Reading a nanobody's interface with a bacterial ester cyclase

The surface this nanobody covers on its target, a bacterial ester cyclase, is mostly helical, with a short loop in its midst. Arginine and lysine side chains stand out from it, beside a leucine, a threonine and some exposed backbone. All structures and binding effects here are computed rather than measured, and they may be mistaken.

The target sequence is: MTAEQNKAIFLRFMDELRKGNLAIIDEVCSPDFAFHSPNWPNWLRGLEGARKLATYGRTLFRDTHGTLDAIIAEGDKVAVRWTLTGTWIGERRPGLPDYGEKVVVGAMSWYRFVDGKIAEDWGTEVFWPSGTPESEIREWRGNP

The starting nanobody is: EVQLVESGGGLVQAGGSLRLSCVASGIDISNDFLAWYRQPPGNERDWVATIMDDETYYADSVKGRFTVSRDNAKNTLYLQMNSLEPEDTATYYCWDIDNDIWGQGTLVTVSS

The predicted pose of the binder on its target:
Amino acid sequence: MTAEQNKAIFLRFMDELRKGNLAIIDEVCSPDFAFHSPNWPNWLRGLEGARKLATYGRTLFRDTHGTLDAIIAEGDKVAVRWTLTGTWIGERRPGLPDYGEKVVVGAMSWYRFVDGKIAEDWGTEVFWPSGTPESEIREWRGNP
Amino acid sequence: EVQLVESGGGLVQAGGSLRLSCVASGIDISNDFLAWYRQPPGNERDWVATIMDDETYYADSVKGRFTVSRDNAKNTLYLQMNSLEPEDTATYYCWDIDNDIWGQGTLVTVSS
Repeated sequence: MTAEQNKAIFLRFMDELRKGNLAIIDEVCSPDFAFHSPNWPNWLRGLEGARKLATYGRTLFRDTHGTLDAIIAEGDKVAVRWTLTGTWIGERRPGLPDYGEKVVVGAMSWYRFVDGKIAEDWGTEVFWPSGTPESEIREWRGNP
Repeated sequence: EVQLVESGGGLVQAGGSLRLSCVASGIDISNDFLAWYRQPPGNERDWVATIMDDETYYADSVKGRFTVSRDNAKNTLYLQMNSLEPEDTATYYCWDIDNDIWGQGTLVTVSS
């Protein structure tokens, strides 16, 4: 699979997930799928892990809007920068938003493909709290 | 007790129509991300349709024949199925994605 083919697979994957079609996971994720993030200590694995990852955000946010700020692909890798806005509905903890707080999430994700399937997902994200100036969000998003 | 209950399934001839209902109790689904899935005999559960906010989405195999809708006053999700084909034979499930709750399913059988 070419880098451009992997990029196209990733874009279709995101679009189908946005539509609520979780069956796309069985089609485009590896049975050996692994999610790596220090922000999520559960270390999600396999197709079941991919399903949990795909739905977990809805336990944290309502009214979400996502923007793909940039996407690149080379070899067997796809990397993305993206920004999500939404309303926090997750658990109240130190360092996390309050329930009902409008938040912005900035994220970078790195994917490894094997034979046209997503095999690994490295991700990390930061949160901007309510009241963060729009200019700071714009600085994060930068140019594509 | 929180549950989703599907109804309206049954035996229908090819070309016929059915309307499935999914009634929620114990939760308010009026602002939730909701979906219909189906499981053909001996196969995996497949996505059929989703309704979120003001938008609807459909699997290619049902687009133009099926319509998802909801009635918030009745806390109910619907699936109108027209021009049914034998390949539509399956147990149909509703899913509240936001709360991760599935119904128990209703069987639709489409005969030739």

Residues are numbered sequentially along each chain, not by an antibody scheme. Each mutant is built on the best design so far, called the reference, and compared with it.

A quick sanity check on W95K: gain, loss, or wash? A predicted loss. The binder's Trp95, in CDR3, rests against the target's Leu22 and Thr55, whereas the lysine mutant has no reliable pose. Trading a broad ring for a flexible, charged chain probably removes useful packing and brings positive charge to a surface already rich in it.

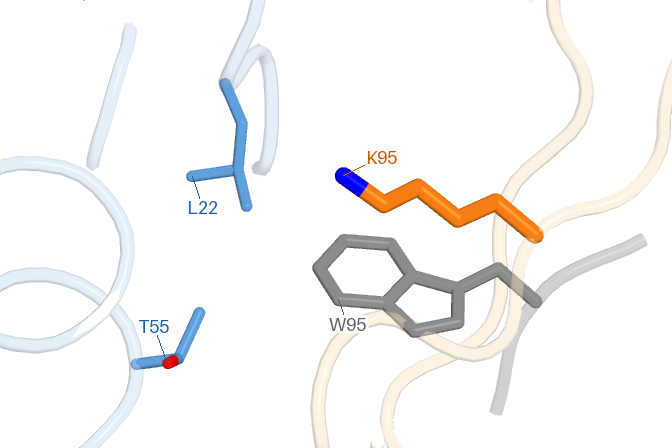
W95K beside the target's Leu22 and Thr55, with the old side chain gray, the new one orange and target residues blue. Throughout, dashed lines are the polar contacts of just the one model drawn; only those that persist from model to model count as bonds in the text.

Rank Y57Q against the reference: which binds the target more strongly? The reference, by prediction. Its Tyr57, in CDR2, hydrogen bonds to the target's Arg18 and lies along Lys19, while the mutant cannot be placed with confidence. Glutamine can also hydrogen bond, but it may miss the ring's reach and flat surface.

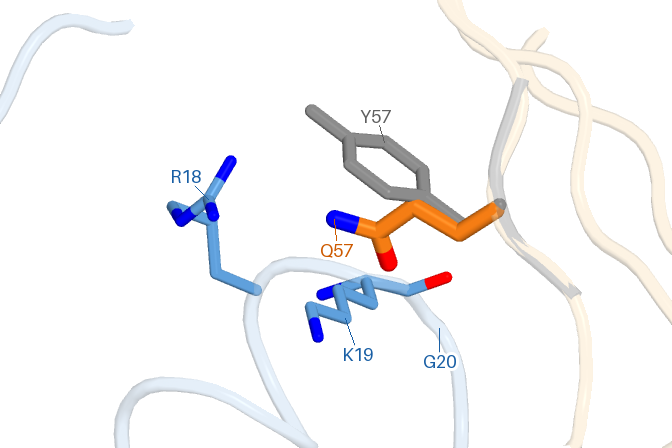
Y57Q laid onto the reference pose, near the target's Arg18, Lys19 and Gly20.

What does F33W+Y57W+D98E do to the binder's affinity? It lowers the predicted affinity. In the reference, CDR1's Phe33 leans on the target's Arg58, Tyr57 meets Arg18 and Lys19, and CDR3's Asp98 forms salt bridges with Arg58 and Arg62. Each edit keeps the chemical class but adds bulk, and no dependable pose results. Crowding is plausible, though we cannot blame any one edit.

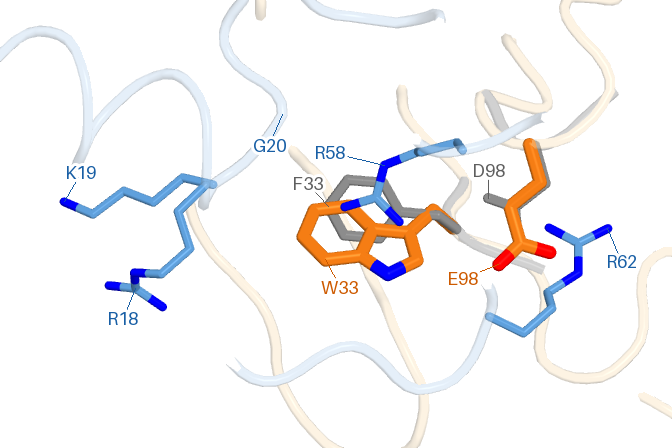
F33W and D98E from this mutant, laid onto the reference pose near the target's Lys19, Arg58 and Arg62.

Which direction does affinity move with Y57T? Downward, in the model. Threonine keeps a hydroxyl but holds it near the binder's backbone, probably too far from the target's Arg18, and offers Lys19 little surface. The pose is uncertain, as with glutamine, which suggests that polarity alone cannot replace this tyrosine.

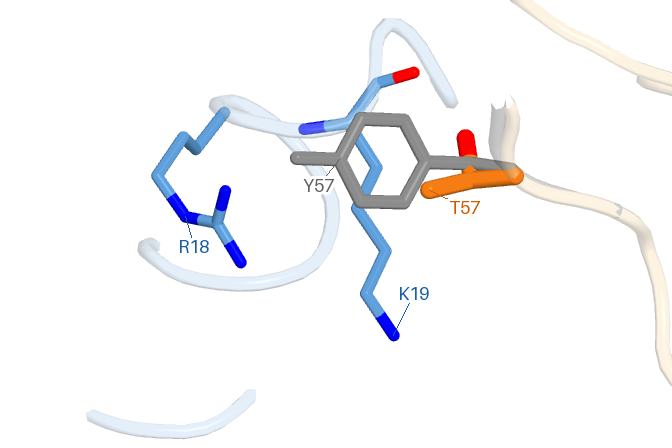
Y57T laid onto the reference pose, beside the target's Arg18 and Lys19.

Does D98E impair binding? Yes, binding is predicted to suffer. Glutamate keeps the charge with which the binder's Asp98 pairs with the target's Arg58 and Arg62, yet the mutant has no trustworthy pose. The extra carbon may misplace the carboxylate. Matching charge is apparently not enough here.

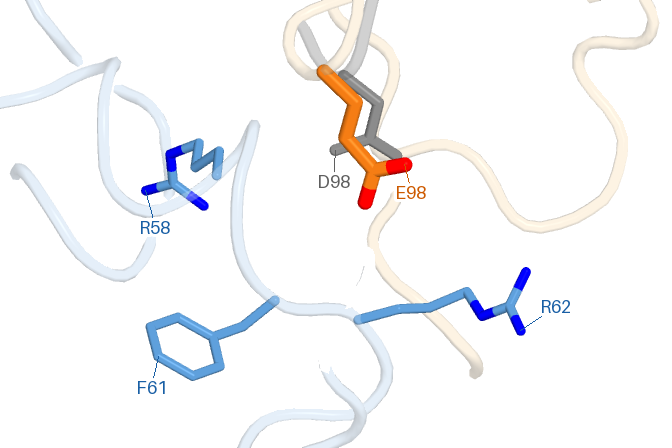
D98E beside the target's Arg58, Phe61 and Arg62.

Now check Y57Q+I97E+D98L: gain, loss, or wash? A computed loss. The mutant gives up the binder's Tyr57 ring and the acid at 98, and puts a new acid at 97 in CDR3, where isoleucine only grazes the target's Gly20 and Arg58. Its placement is unresolved. Since Y57Q already fares worse alone, we learn little about the other two edits.

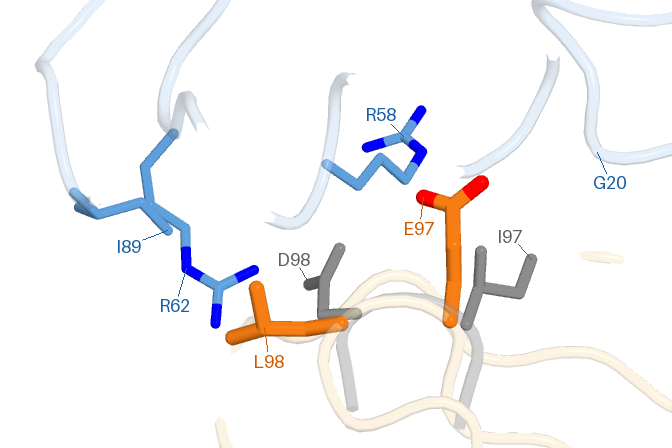
I97E and D98L from this mutant, laid onto the reference pose near the target's Gly20, Arg58 and Arg62.

Set T50N against the reference: which binds more strongly? The reference is expected to. Its Thr50, in CDR2, sits against the target's Lys19 and hydrogen bonds to that residue's backbone. With asparagine, no clear pose emerges. A backbone partner demands close geometry, which the longer amide may not supply.

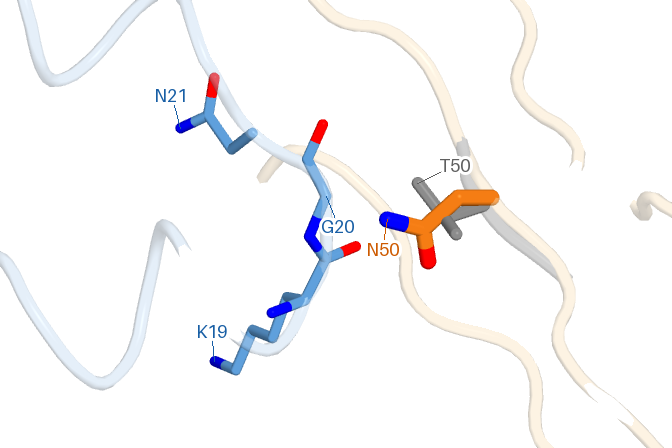
T50N laid onto the reference pose, beside the target's Lys19, Gly20 and Asn21.

What does D32G+M52D+I97N do to affinity? It raises the predicted affinity by a large margin. In CDR2, the binder's Met52 only brushes the target's Arg18, whereas Asp52 forms a salt bridge with Arg58. Asn97 settles against that same arginine, which isoleucine hardly reaches. In CDR1, Asp32 skims Arg62 and its replacement, glycine, skims Arg58. The new charge pair is an attractive explanation, but the edits arrive together and share the credit. All three carry forward in the new reference.

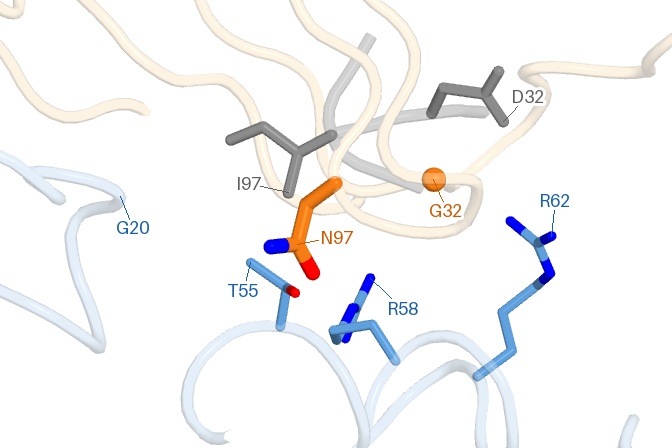
I97N and D32G from this mutant, near the target's Gly20, Thr55, Arg58 and Arg62.

Which way does affinity move with N31L? Nowhere much; the prediction stays put. Neither asparagine nor leucine at this CDR1 position keeps steady contact with the target. Elsewhere, the binder's Asp98 loses its salt bridge to the target's Arg58 and its packing against Arg62 at no evident cost, so those contacts may be dispensable in this design. The reference stays.

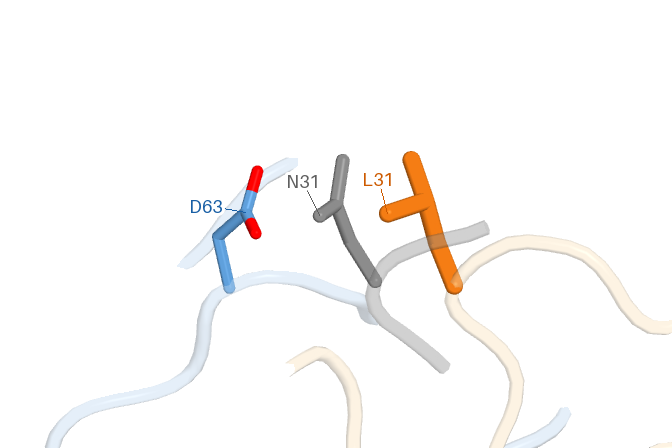
N31L, shown with the target's Asp63.

Does N97K impair binding? Yes, according to the model. The binder's Lys97 still lies against the target's Arg58, as asparagine does, but it puts a positive charge beside another. That repulsion is the likely cost. The binder's Trp47 gains a hydrogen bond to the backbone of the target's Lys19, and Asp98 slips off Arg62.

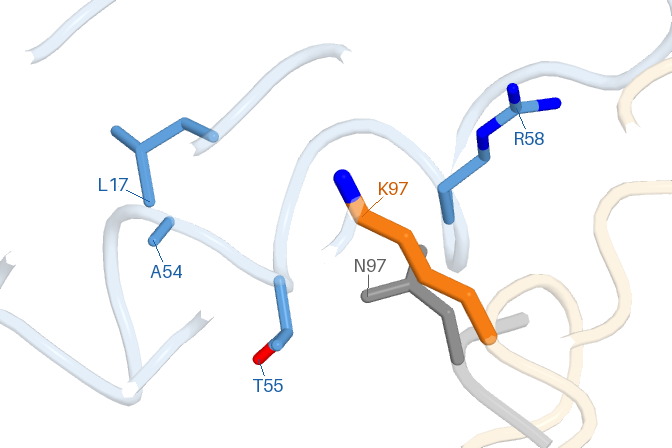
N97K among the target's Leu17, Ala54, Thr55 and Arg58.

Is D28Y+F33V+D98Y a gain, a loss, or a wash? A large predicted loss, with no credible pose. The binder's Asp28, in CDR1, has no lasting target contact, but Phe33 covers the target's Gly20 and Arg58, and Asp98 pairs with Arg58 and Arg62. Valine could leave a gap, tyrosine at 98 could be too bulky, and removing acids could weaken attraction to this basic surface. We cannot separate these effects.

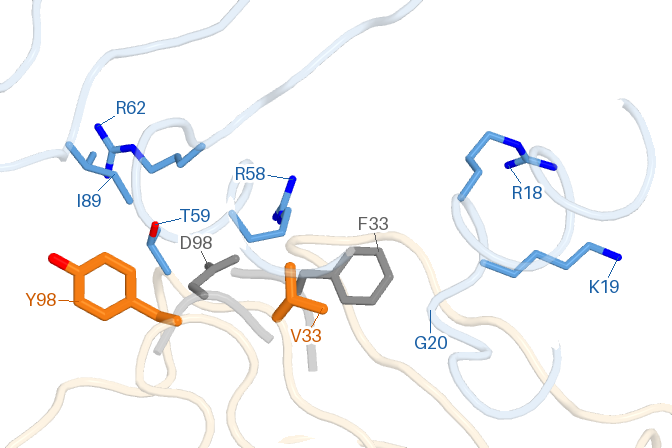
D98Y and F33V from this mutant, near the target's Gly20, Arg58, Thr59 and Arg62.

Rank D100S against the reference: which binds more strongly? The reference, by a wide computed margin. Its Asp100, in CDR3, forms a salt bridge with the target's Arg51. Serine is shorter and uncharged, and the mutant finds no convincing position on the target. With only one edit involved, this is good reason to infer that the charge pair anchors the loop.

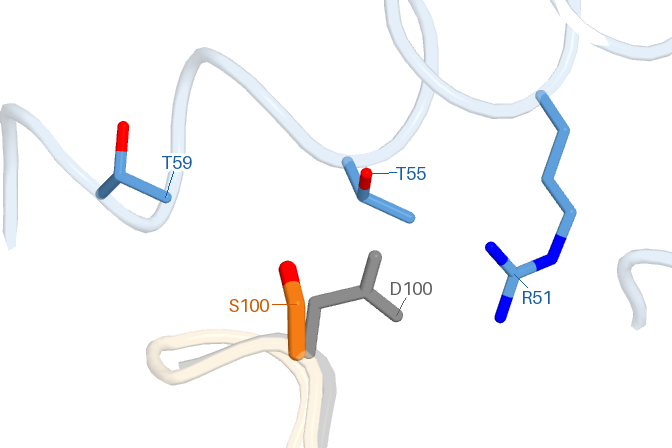
D100S laid onto the reference pose, near the target's Arg51, Thr55 and Thr59.

What does N97Y do to affinity? It raises it, in the prediction. The binder's Asn97 contacts the target's Arg58, while tyrosine reaches both Arg58 and Thr55, although the binder's Phe33 loses its hold on Arg58. An aromatic ring can plausibly offer the arginine a broad face without the repulsion that lysine brings. This mutant becomes the reference.

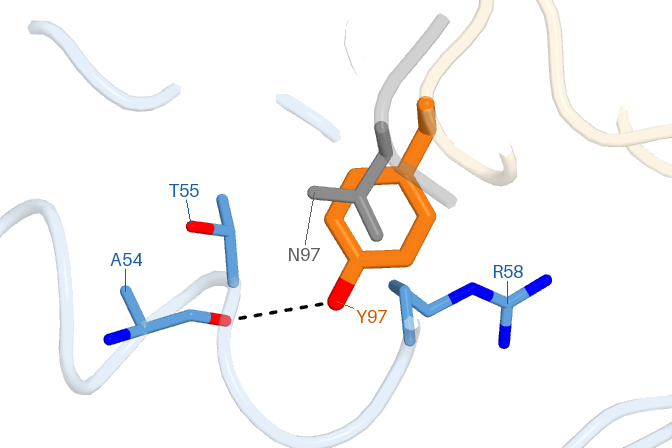
N97Y beside the target's Ala54, Thr55 and Arg58.

Which direction does affinity take with D98L? Upward, as modelled. In this reference, the binder's Asp98 rests against the target's Arg62 without a salt bridge, and leucine makes only glancing contact with Thr55, Arg58 and Thr59. The whole pose shifts, however. The binder's Phe33 gains packing against the target's Thr55 and Arg58, and its Tyr37 swaps a backbone hydrogen bond from Gly20 to Ala23. The binder's Trp47 leaves Gly20, and Thr50 loses its bond to the Lys19 backbone.

Leucine's own contacts hardly explain the result, so the benefit may come from this reseating. The earlier mutant containing D98L also carried Y57Q and I97E, on a different background. Here the edit is kept in the new reference.

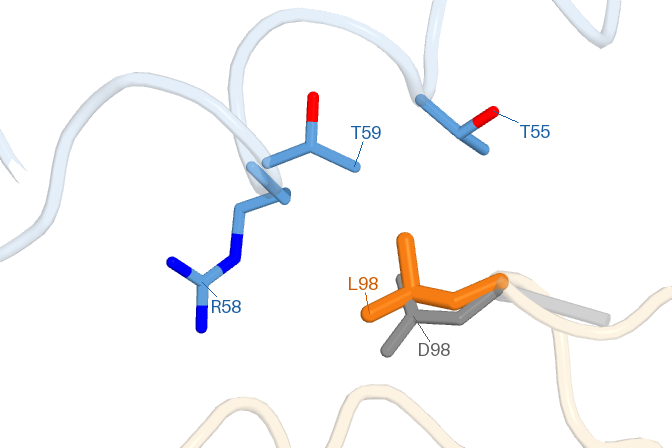
D98L with the old binder laid onto the new pose, near the target's Thr55, Arg58 and Thr59.

Does N31W+F33M+Y57L impair binding? Yes, predicted binding falls sharply, and the pose becomes doubtful. The binder's Asn31 has no steady partner, but Phe33 covers the target's Gly20, Thr55 and Arg58, and Tyr57 lies along Lys19. Methionine and leucine are hydrophobic but lack flat rings. Losing those rings is a reasonable suspect, though no edit is isolated.

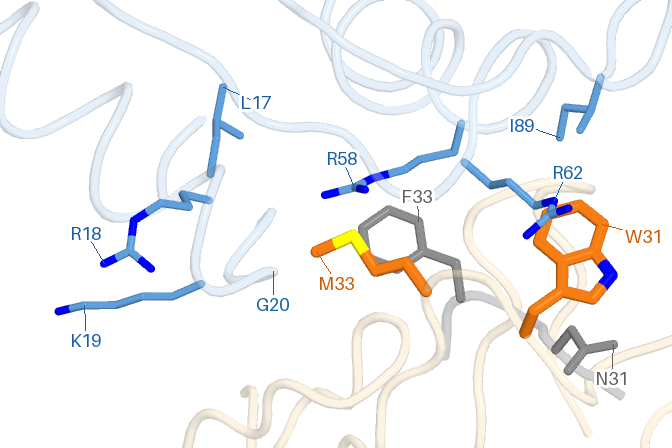
F33M and N31W from this mutant, near the target's Lys19, Gly20, Arg58 and Arg62.

The best design overall is therefore the start plus D32G+M52D+I97Y+D98L. It is predicted to bind far better than the start, with moderate confidence in its modelled interface.

Its sequence is: EVQLVESGGGLVQAGGSLRLSCVASGIDISNGFLAWYRQPPGNERDWVATIDDDETYYADSVKGRFTVSRDNAKNTLYLQMNSLEPEDTATYYCWDYLNDIWGQGTLVTVSS

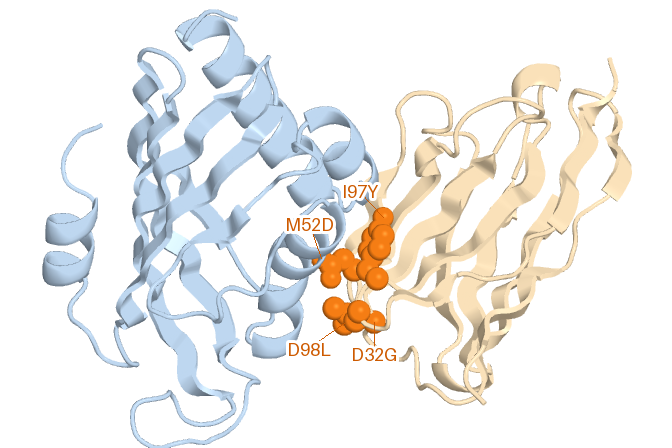
The final complex, with the target pale blue, the binder pale orange and the side chains that differ from the start as orange spheres.

So what does this target want? The predictions favor well-placed acids facing its arginines: the binder's Asp100 at Arg51, and Asp52 at Arg58, though the latter is never tested alone. They also favor aromatic rings. In the final pose, the binder's Phe33 covers the target's Gly20, Thr55 and Arg58, Trp47 and Tyr57 flank Lys19, Trp95 meets Arg51, and Tyr97 now lies against Gly20 and Leu22. The target's exposed backbone takes hydrogen bonds, at Gly20 from the binder's Thr50 and Tyr97, and at Leu22 and Ala23 from its framework Tyr37. Once Asp52 and Tyr97 are present, leucine is favored over aspartate at binder position 98.

The predictions argue against lysine at binder positions 95 and 97, against replacing Tyr57 with a smaller polar residue or Asp100 with serine, and against assuming that mild swaps such as T50N or D98E are harmless. Acids need the right neighbors too: the binder's Asp53 remains near the target's Asp63, and Asp100 near Glu48, so more negative charge there may be unwelcome.